# Shaping a nanobody against a transposase DDE domain

Our starting design was a nanobody of 113 residues, modelled against a transposase DDE domain-containing protein from Lactobacillaceae.

Target sequence: MTGYSTRRCKNLIPIFQSIRSGLIEMSSYGDIAIIDSFPLPLCQDHRKFRAILFQCFADIGYNATKQKYYYGFKVHVVTDTQGLILNYELTPASIHDAKAAPEVIENCPCPFVIAGVGYVGKKLQHIFSQMGYQLWTPYRSNMRFAKQHNSRQLKKIRRRIESCFADLTRQGIEHTLTRSLGGLQMNIEAIMLTHNLEVMGMLQTSN

Starting nanobody: EVQLVESGGGVVQPGGSLRLSCVASRITLSFYPMAWYRQTPGNQRDWLATILANGKISYADSVKGRFTVSRDNAKNTVYLQMNSLRPEDTALYYCRDYKNSYWGQGTLVTVSS

Computed backbone of the complex, before any changes:
């Protein structure tokens, strides 16, 4: 990884992050956040450069939806109930959701956090409580009172982050063709910013 | 800019009581979730209690039954009533507005004989 490409991309990232933060301050969001993650595989065309350029940051993870291992990253996202992105973090693909969650939720403006089964666990519940957040996770289907706990309303709310992920995919987040971590981070930041502008009705979408 | 000012801290003997206040400027507290935290040297802030805009309140297990949160909308103030104080309650106490990133200077509570 050359320092020149990384340095230029790094200088622009704080500006985009500041704009995104300002947009969040302008928006009207409630007290409920949603946390989830999605795989970010590196393109096959980058195999040789992947091994050299991303060696310290990318690794092998498992995509449960496609039932396949992949090389790359995981993107952890926090949204409100309208799909506005409140924060995101990029980790190696192998990092479990529960391990990443405390950093991702840090300074979240919503005291209630809804998450999926990948966040189940007493340890994480305790950590979130100590940070001032009430973490809700579904019960697994075989757990006591799962049907009452896994209400239809909560499932509906959780699906809003799926719509967010669909928009990020539409913008090409999975097909980023960069040769550096800084370039990847910049493209991701730009896509996240564009998504929030669309959620806030500040862009007209083509088609 | 939102400003939060905590007050009411002091020195108190074990078993005593104190009432902390958090006064806000430039926001109306009844529209925002607010919380109390405390911090001892070298440690991260620990959450104590949250009051939602709709008035619902939750407490950390360590203070439930001893601490009470209330809000006075006319004074734009959130209170933390602390009863049955213990030496381990000695800390710097902060209020927080979830929607803004600001933390006050805090108010020191010392529980000692």
């Amino acid at each position: 990884m050359t320092g020149y490409s990384t340095r230029r991309c790094k200088n622009l990232i704080p500006i985009f992050q500041s704009i995104r933060s300002g947009l969040i301050e302008m928006s009207s969001y409630g007290d409920i956040a949603i946390i989830d993650s999605f795989p970010l595989p590196l393109c096959q065309d980058h195999r040789k450069f992947r091994a050299i350029l991303f060696q310290c940051f990318a690794d092998i993870g498992y995509n449960a939806t496609k039932q396949k291992y992949y090389y790359g990253f995981k993107v952890h996202v926090v949204t409100d109930t309208q799909g506005l992105i409140l924060n995101y973090e990029l980790t190696p693909a192998s990092i479990h959701d529960a391990k990443a969650a405390p950093e991702v939720i840090e300074n979240c403006p919503c005291p209630f956090v809804i998450a999926g089964v990948g966040y189940v666990g007493k340890k994480l519940q305790h950590i979130f409580s100590q940070m001032g957040y009430q973490l809700w996770t579904p019960y697994r289907s075989n757990m006591r009172f799962a049907k009452q706990h896994n209400s239809r309303q909560l499932k509906k709310i959780r699906r809003r982050i799926e719509s967010c992920f669909a928009d990020l995919t539409r913008q090409g987040i999975e097909h980023t063709l960069t040769r550096s971590l800084g370039g990847l981070q910049m493209n991701i930041e730009a896509i996240m910013l564009t998504h929030n502008l669309e959620v806030m009705g500040m862009l007209q979408t083509s088609n | 800019e939102v400003q939060l000012v905590e007050s009411g801290g002091g020195v108190v003997q074990p078993g005593g009581s104190l009432r902390l206040s958090c006064v806000a400027s430039r926001i109306t507290l009844s529209f925002y979730p607010m919380a109390w935290y405390r911090q001892t040297p070298g440690n991260q802030r620990d959450w104590l209690a949250t009051i939602l805009a709709n008035g619902k309140i939750s407490y950390a297990d360590s203070v439930k039954g001893r601490f009470t949160v209330s809000r006075d909308n006319a004074k734009n103030t959130v209170y933390l009533q602390m009863n049955s104080l213990r030496p381990e309650d000695t800390a710097l106490y902060y209020c927080r507005d979830y929607k803004n990133s600001y933390w006050g200077q805090g108010t020191l509570v010392t529980v000692s004989s």

We number each chain sequentially, without an antibody scheme. Every structure and binding effect here was computed, and none was measured.

The nanobody sat across several target loops and a neighbouring helix. Its framework residues Y37 and W47 hydrogen-bonded to the helix backbone at M131 and Q130. P33 in CDR1 rested on target P111, and L52 in CDR2 on F112. From CDR3, R96 and Y98 engaged the loops at 108–111 and 132–133, while K99 reached Y29, G30 and D31.

## 1. L52M

We began in CDR2, where L52 touched only target F112. According to the structural model, L52M increased binding. Methionine kept F112 and added D31 and P111, perhaps because its longer, flexible chain could spread across the patch. This variant became the parent sequence.

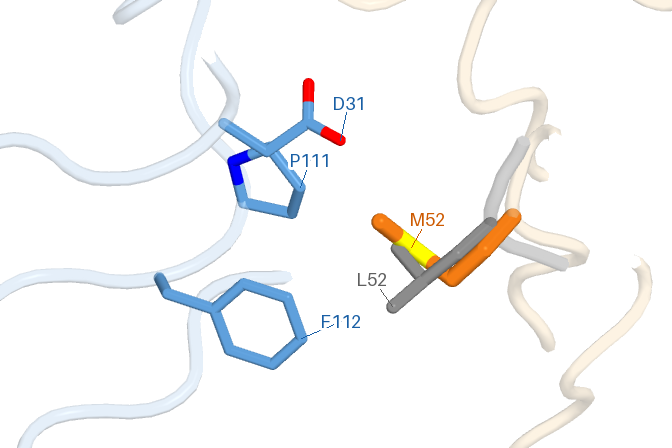
L52M beside target D31, P111 and F112, with the old side chain gray, the new one orange and target residues blue. Each close-up shows one of several predicted models, with close polar atoms joined by dashes; the text follows the consensus of the predictions, so the two can differ.

## 2. Y98R and K99N

Nanobody Y98 lay against target P109, P111 and Y133 and hydrogen-bonded to the G132 backbone, while K99 leaned on Y29. Replacing both probably impaired binding severely, the model suggested. No reliable placement emerged. Arginine may suit a proline-rich surface poorly, but either substitution could have been responsible.

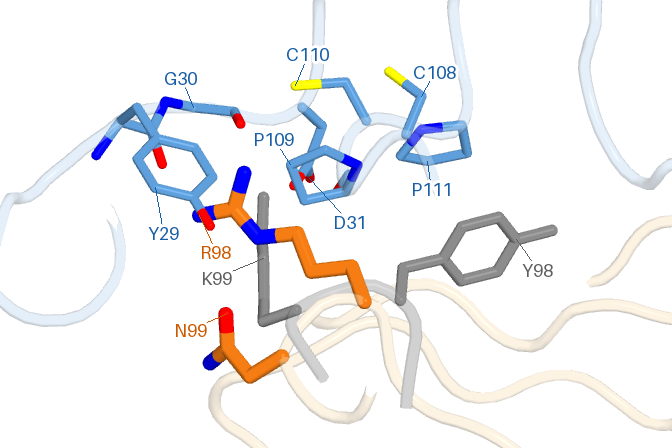
Y98R and K99N, overlaid on the earlier pose near target Y29, D31, P109 and P111.

## 3. M52K and Y98F

M52 covered target D31, P111 and F112, and Y98 bridged the two loops. For this variant, predicted affinity relative to the parent sequence fell sharply. The model could not settle on a complex. We had put a charge on a largely nonpolar patch and removed a hydroxyl, and either might have been costly.

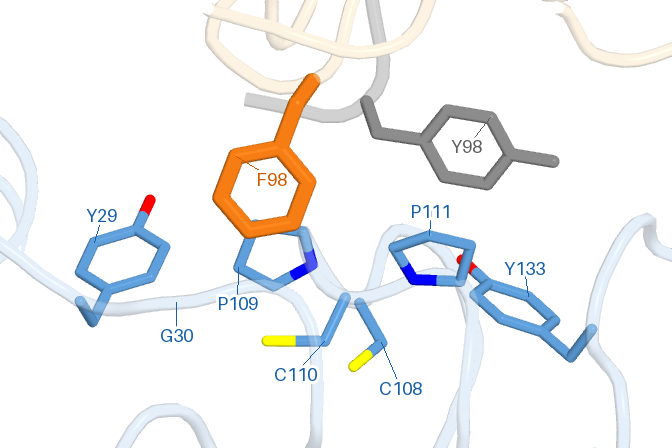
Y98F, overlaid on the earlier pose near target P109, P111 and Y133.

## 4. S58R and Y98T

S58 in CDR2 had no lasting contact, whereas Y98 lay on the target's prolines. According to the model, the pair greatly decreased binding, leaving the placement uncertain. Threonine is probably too short to stand in for the ring, though R58 may have contributed.

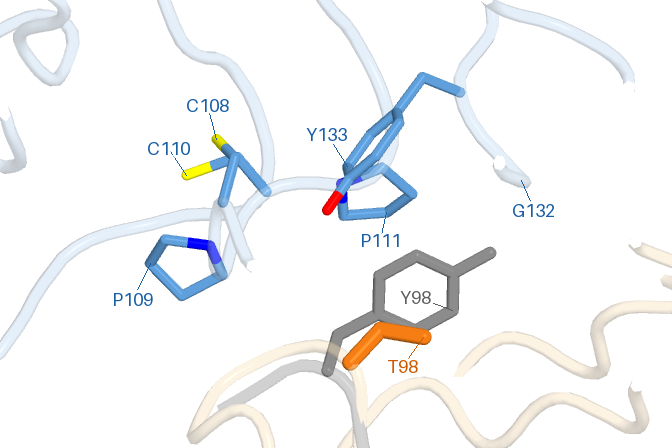
Y98T, overlaid on the earlier pose near target P109, P111, G132 and Y133.

## 5. P33H and Y98F

P33 and Y98 both touched target P111. Substituting them was predicted to impair binding, although a pose survived. H33 kept P111 and hydrogen-bonded to D31. F98 retained the ring contacts but lost the bond to G132. Elsewhere, nanobody K99 gained a backbone bond with Y29, while M52 let go of D31 and S101 of N107. The missing hydroxyl is a plausible cause, but we cannot separate it from P33H.

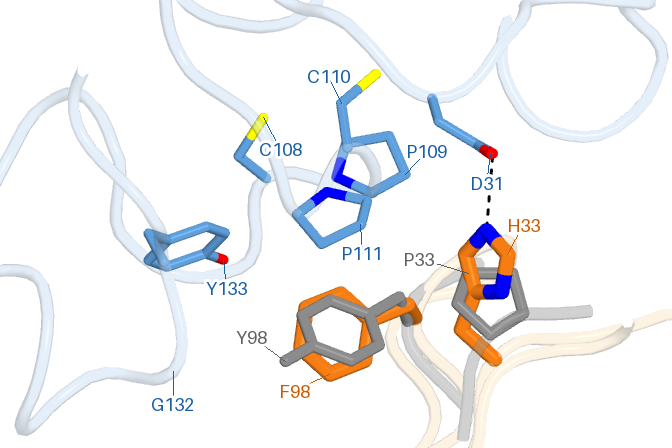
Y98F and P33H beside target D31, P109, P111, G132 and Y133.

## 6. N54T and I57L

Neither N54 nor I57, both in CDR2, held the target steadily. For this variant, computed affinity rose. T54 hydrogen-bonded to target D31 through both backbone and side chain, while L57 stayed out of contact. Nanobody A53 also bonded to D31, T50 met P111, and S58 bonded to Q134. CDR2 seems to have settled around the aspartate, though either substitution may have helped. We carried both into the parent sequence.

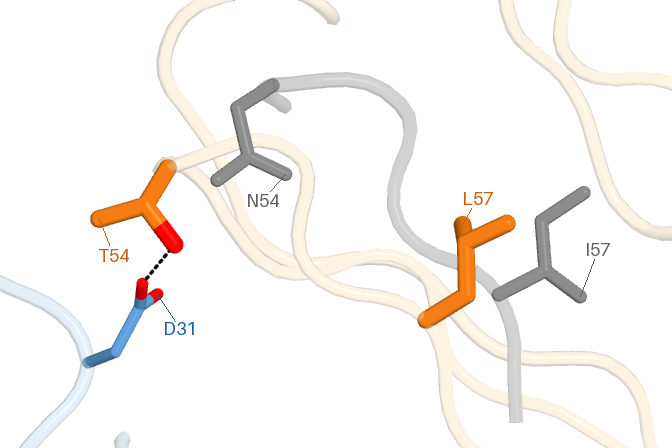
N54T and I57L, shown with target D31.

## 7. Y98M

Here Y98, with its ring on target P109, P111 and Y133, was changed alone. According to the model, Y98M decreased binding drastically, and no dependable pose remained. Methionine is hydrophobic, but lacks the flat face and hydroxyl that this site appears to need.

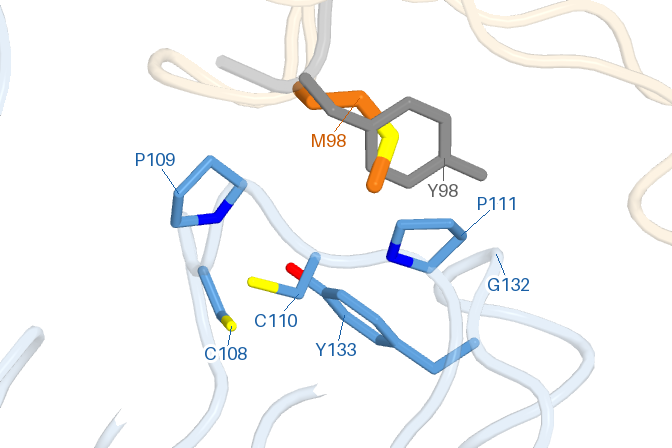
Y98M beside target P109, P111, G132 and Y133.

## 8. T54K and R96W

T54 bonded to target D31, and R96 in CDR3 to Y133 and the C108 backbone. Changing both was predicted to impair binding badly. The nanobody found no convincing position. Tryptophan probably cannot reproduce arginine's hydrogen bonds, and lysine may fit the D31 site poorly despite its opposite charge.

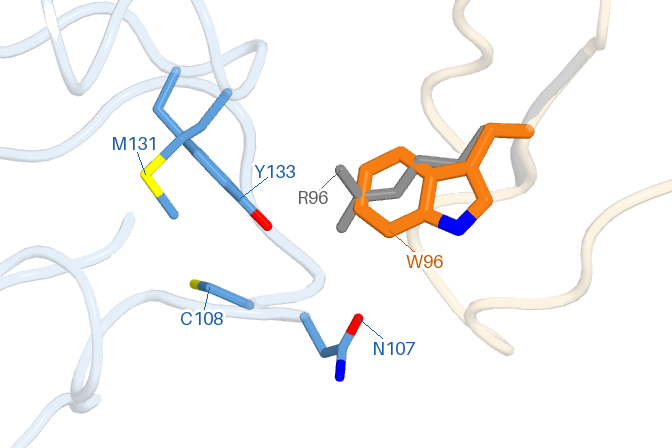
R96W, overlaid on the earlier pose near target N107, C108, M131 and Y133.

## 9. T54R and R96Q

These substitutions again replaced the partners of target D31, C108 and Y133. Predicted affinity fell steeply, with no trustworthy complex. Glutamine can donate hydrogen bonds but has less reach than arginine, and R54 may be too long for threonine's place.

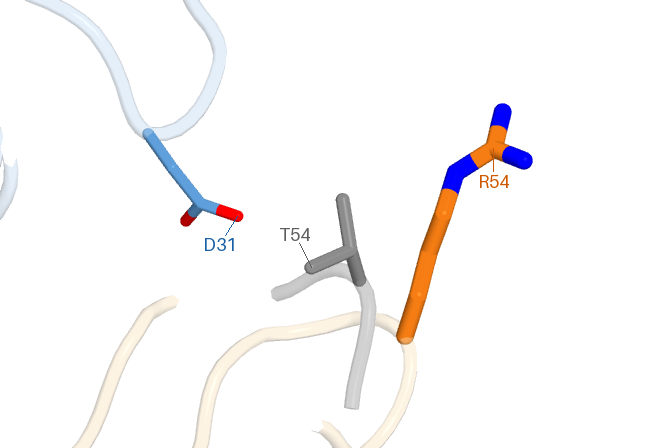
T54R, overlaid on the earlier pose near target D31.

## 10. Y98V

We returned to Y98, spanning the target's prolines and G132. According to the model, Y98V strongly decreased binding. The placement became unreliable, plausibly because a small, branched side chain cannot reach across both loops.

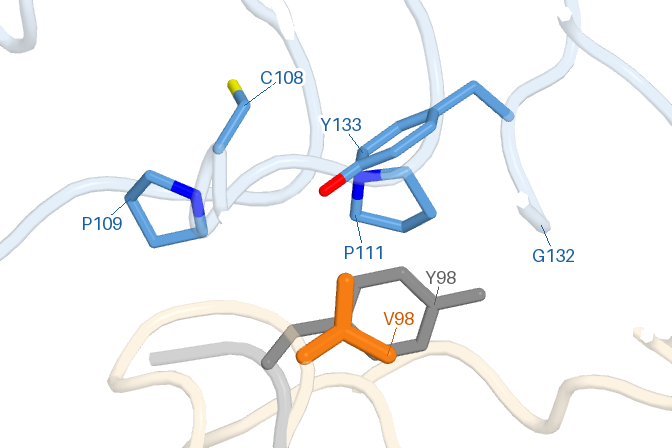
Y98V, overlaid on the earlier pose near target P109, P111, G132 and Y133.

## 11. Y98L

Leucine offered more bulk than valine in place of the same ring and its bond to target G132. Y98L was predicted to impair binding heavily, and gave no clear pose. With methionine and valine, this suggested that hydrophobicity alone is insufficient here.

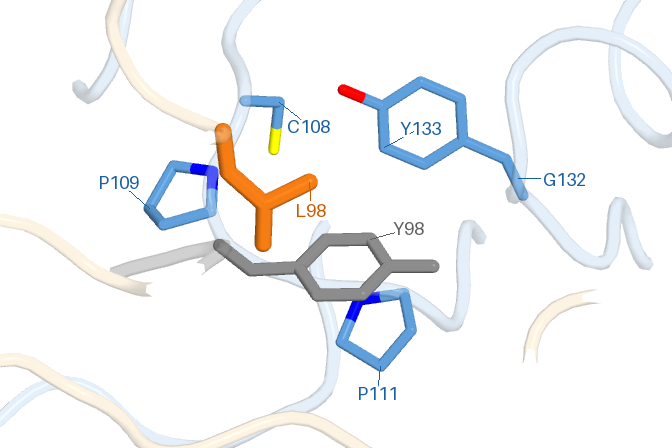
Y98L beside target P109, P111, G132 and Y133.

## 12. Y32H and S101T

Y32 in CDR1 had no steady contact, and S101 in CDR3 only grazed target N107. For this variant, modelled affinity rose. T101 rested against N107, perhaps through its extra methyl, while H32 made no lasting contact. Nanobody K99 bonded to the Y29 backbone instead of that of S27, and S58 lost its bond to Q134. These small shifts did not clearly explain the gain. Both substitutions joined the parent sequence.

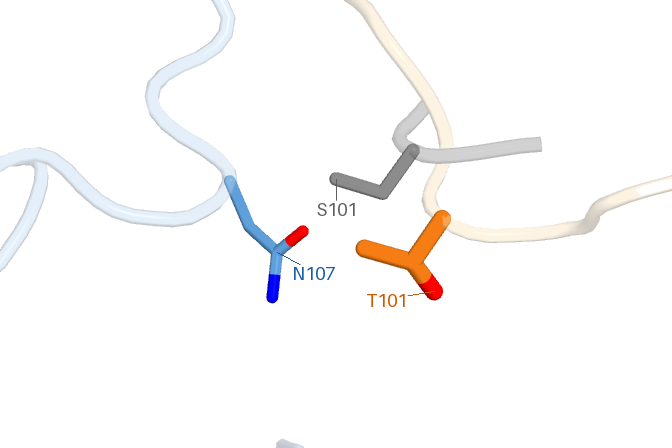
S101T beside target N107.

## 13. S30R and K56R

S30 in CDR1 had no regular partner, and K56 in CDR2 just brushed target Q134. According to the model, the pair left binding essentially unaffected. Neither arginine engaged the target, which suggests that both positions lie outside the working interface. We kept the parent sequence.

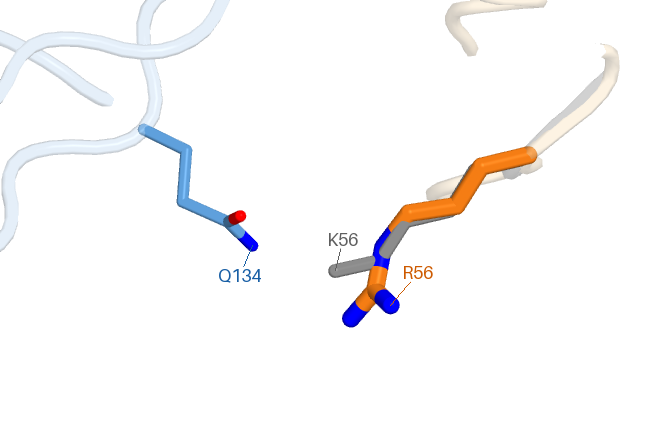
K56R, shown with target Q134.

## 14. T50I and T101Q

T50 in CDR2 lay against target P111, and T101 against N107. Substituting both probably impaired binding severely, by the model's estimate. No credible arrangement emerged. Both replacements are larger, so crowding is possible, but we cannot say at which site.

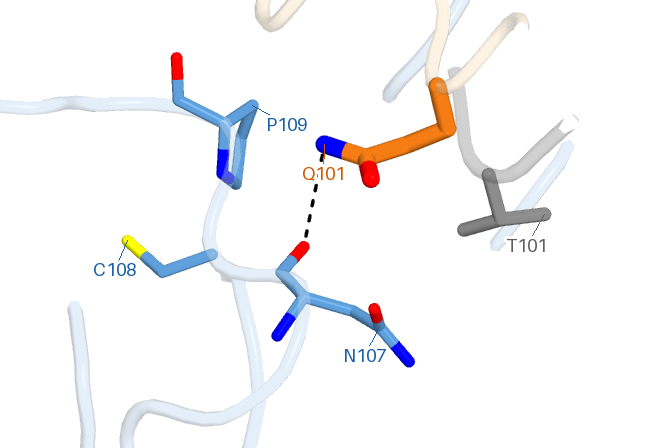
T101Q beside target N107, C108 and P109.

## 15. T54E and R96H

T54 held target D31, while R96 linked C108 and Y133. For this variant, predicted affinity fell a long way, and the pose was unresolved. Glutamate might repel D31, and histidine lacks arginine's reach. Since these positions always changed together, their separate importance remained unknown.

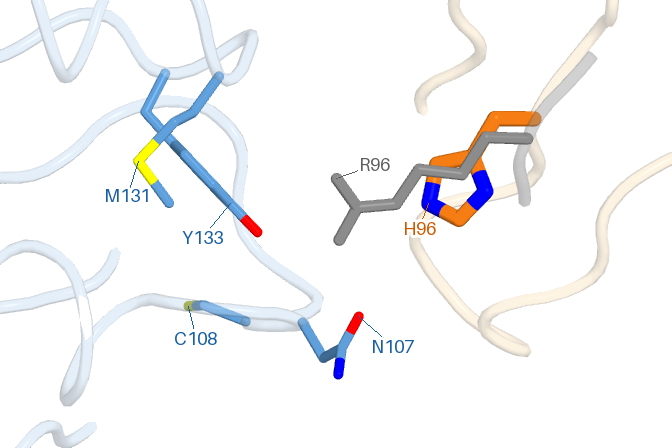
R96H beside target N107, C108, M131 and Y133.

## 16. T50K

This time T50, on target P111, changed alone. According to the model, T50K greatly decreased binding, with no secure placement. A long, charged side chain probably cannot be accommodated in this snug spot.

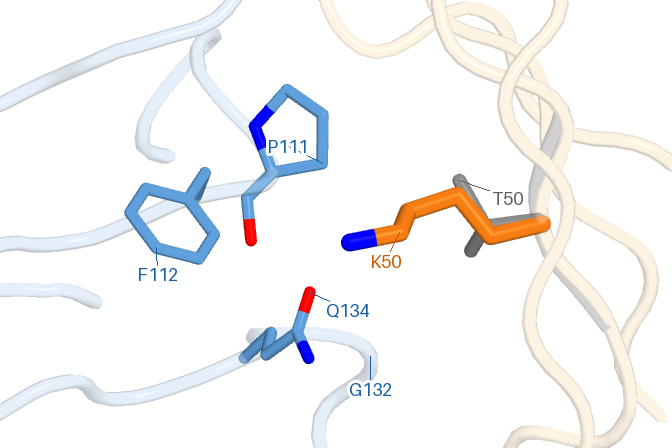
T50K, overlaid on the earlier pose near target P111, F112, G132 and Q134.

## 17. S30R and T101S

S30 stood clear of the target, and T101 rested on N107. The pair was predicted to make little difference to binding. R30 found no partner, and the restored serine only skimmed N107. Threonine's methyl therefore seemed dispensable, hinting that Y32H had contributed to the earlier gain. The parent sequence stayed.

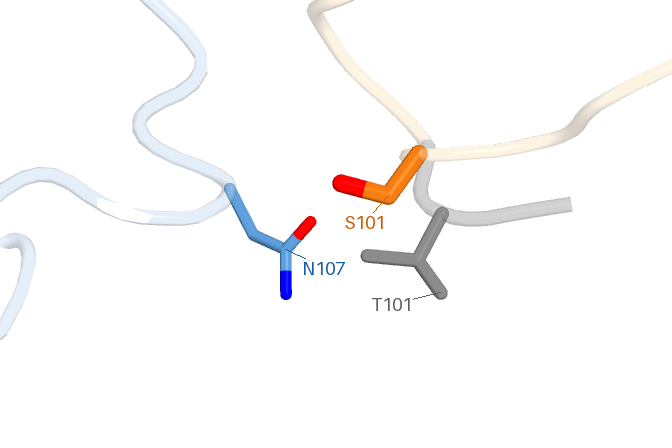
T101S beside target N107.

## 18. M52K and K99T

M52 lay across target D31, P111 and F112, while K99 touched Y29 and bonded to its backbone. Computed affinity fell markedly, and the model lost any firm pose. Both variants carrying M52K fared this way, consistent with a poorly tolerated charge, though each included another substitution.

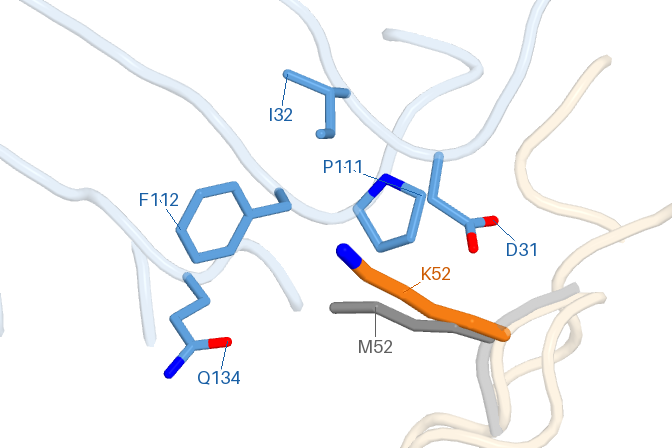
M52K, overlaid on the earlier pose near target D31, P111 and F112.

## What this target wants

The best design came from variant 12 and carried Y32H, L52M, N54T, I57L and S101T. Its interface was modelled with confidence, and its predicted binding was far better than at the start.

Final nanobody: EVQLVESGGGVVQPGGSLRLSCVASRITLSFHPMAWYRQTPGNQRDWLATIMATGKLSYADSVKGRFTVSRDNAKNTVYLQMNSLRPEDTALYYCRDYKNTYWGQGTLVTVSS

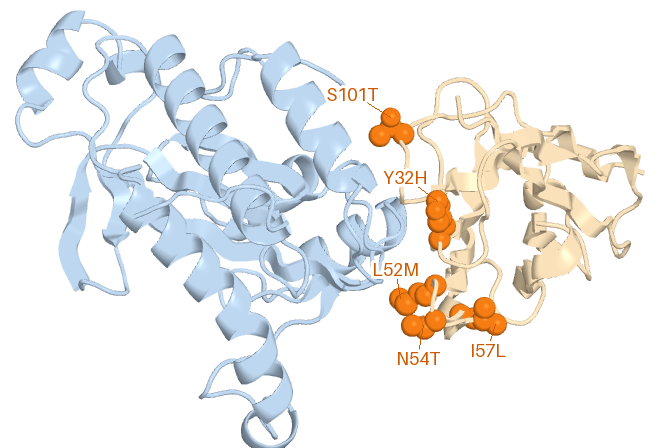
The final complex, with the target pale blue, the nanobody pale orange and side chains that differ from the start as orange spheres.

The predictions favor tyrosine at nanobody position 98, with its ring on target P109, P111 and Y133 and a hydrogen bond to G132. Around P111 they favor compact residues at 33 and 50 and a flexible, nonpolar methionine at 52. Target D31 appears best served by the backbone at 53 and 54 together with a threonine hydroxyl.

They also support keeping R96 for target C108 and Y133, and K99 for Y29, although neither was changed alone. Framework Y37 and W47 held the helix in both the starting and final models but went untested. Position 101 accepted serine or threonine, and arginine at 30 or 56 added nothing evident.

The clearest things to avoid are aliphatic replacements for Y98 and lysine at 50. Paired substitutions also caution against lysine at 52 and long, charged side chains at 54.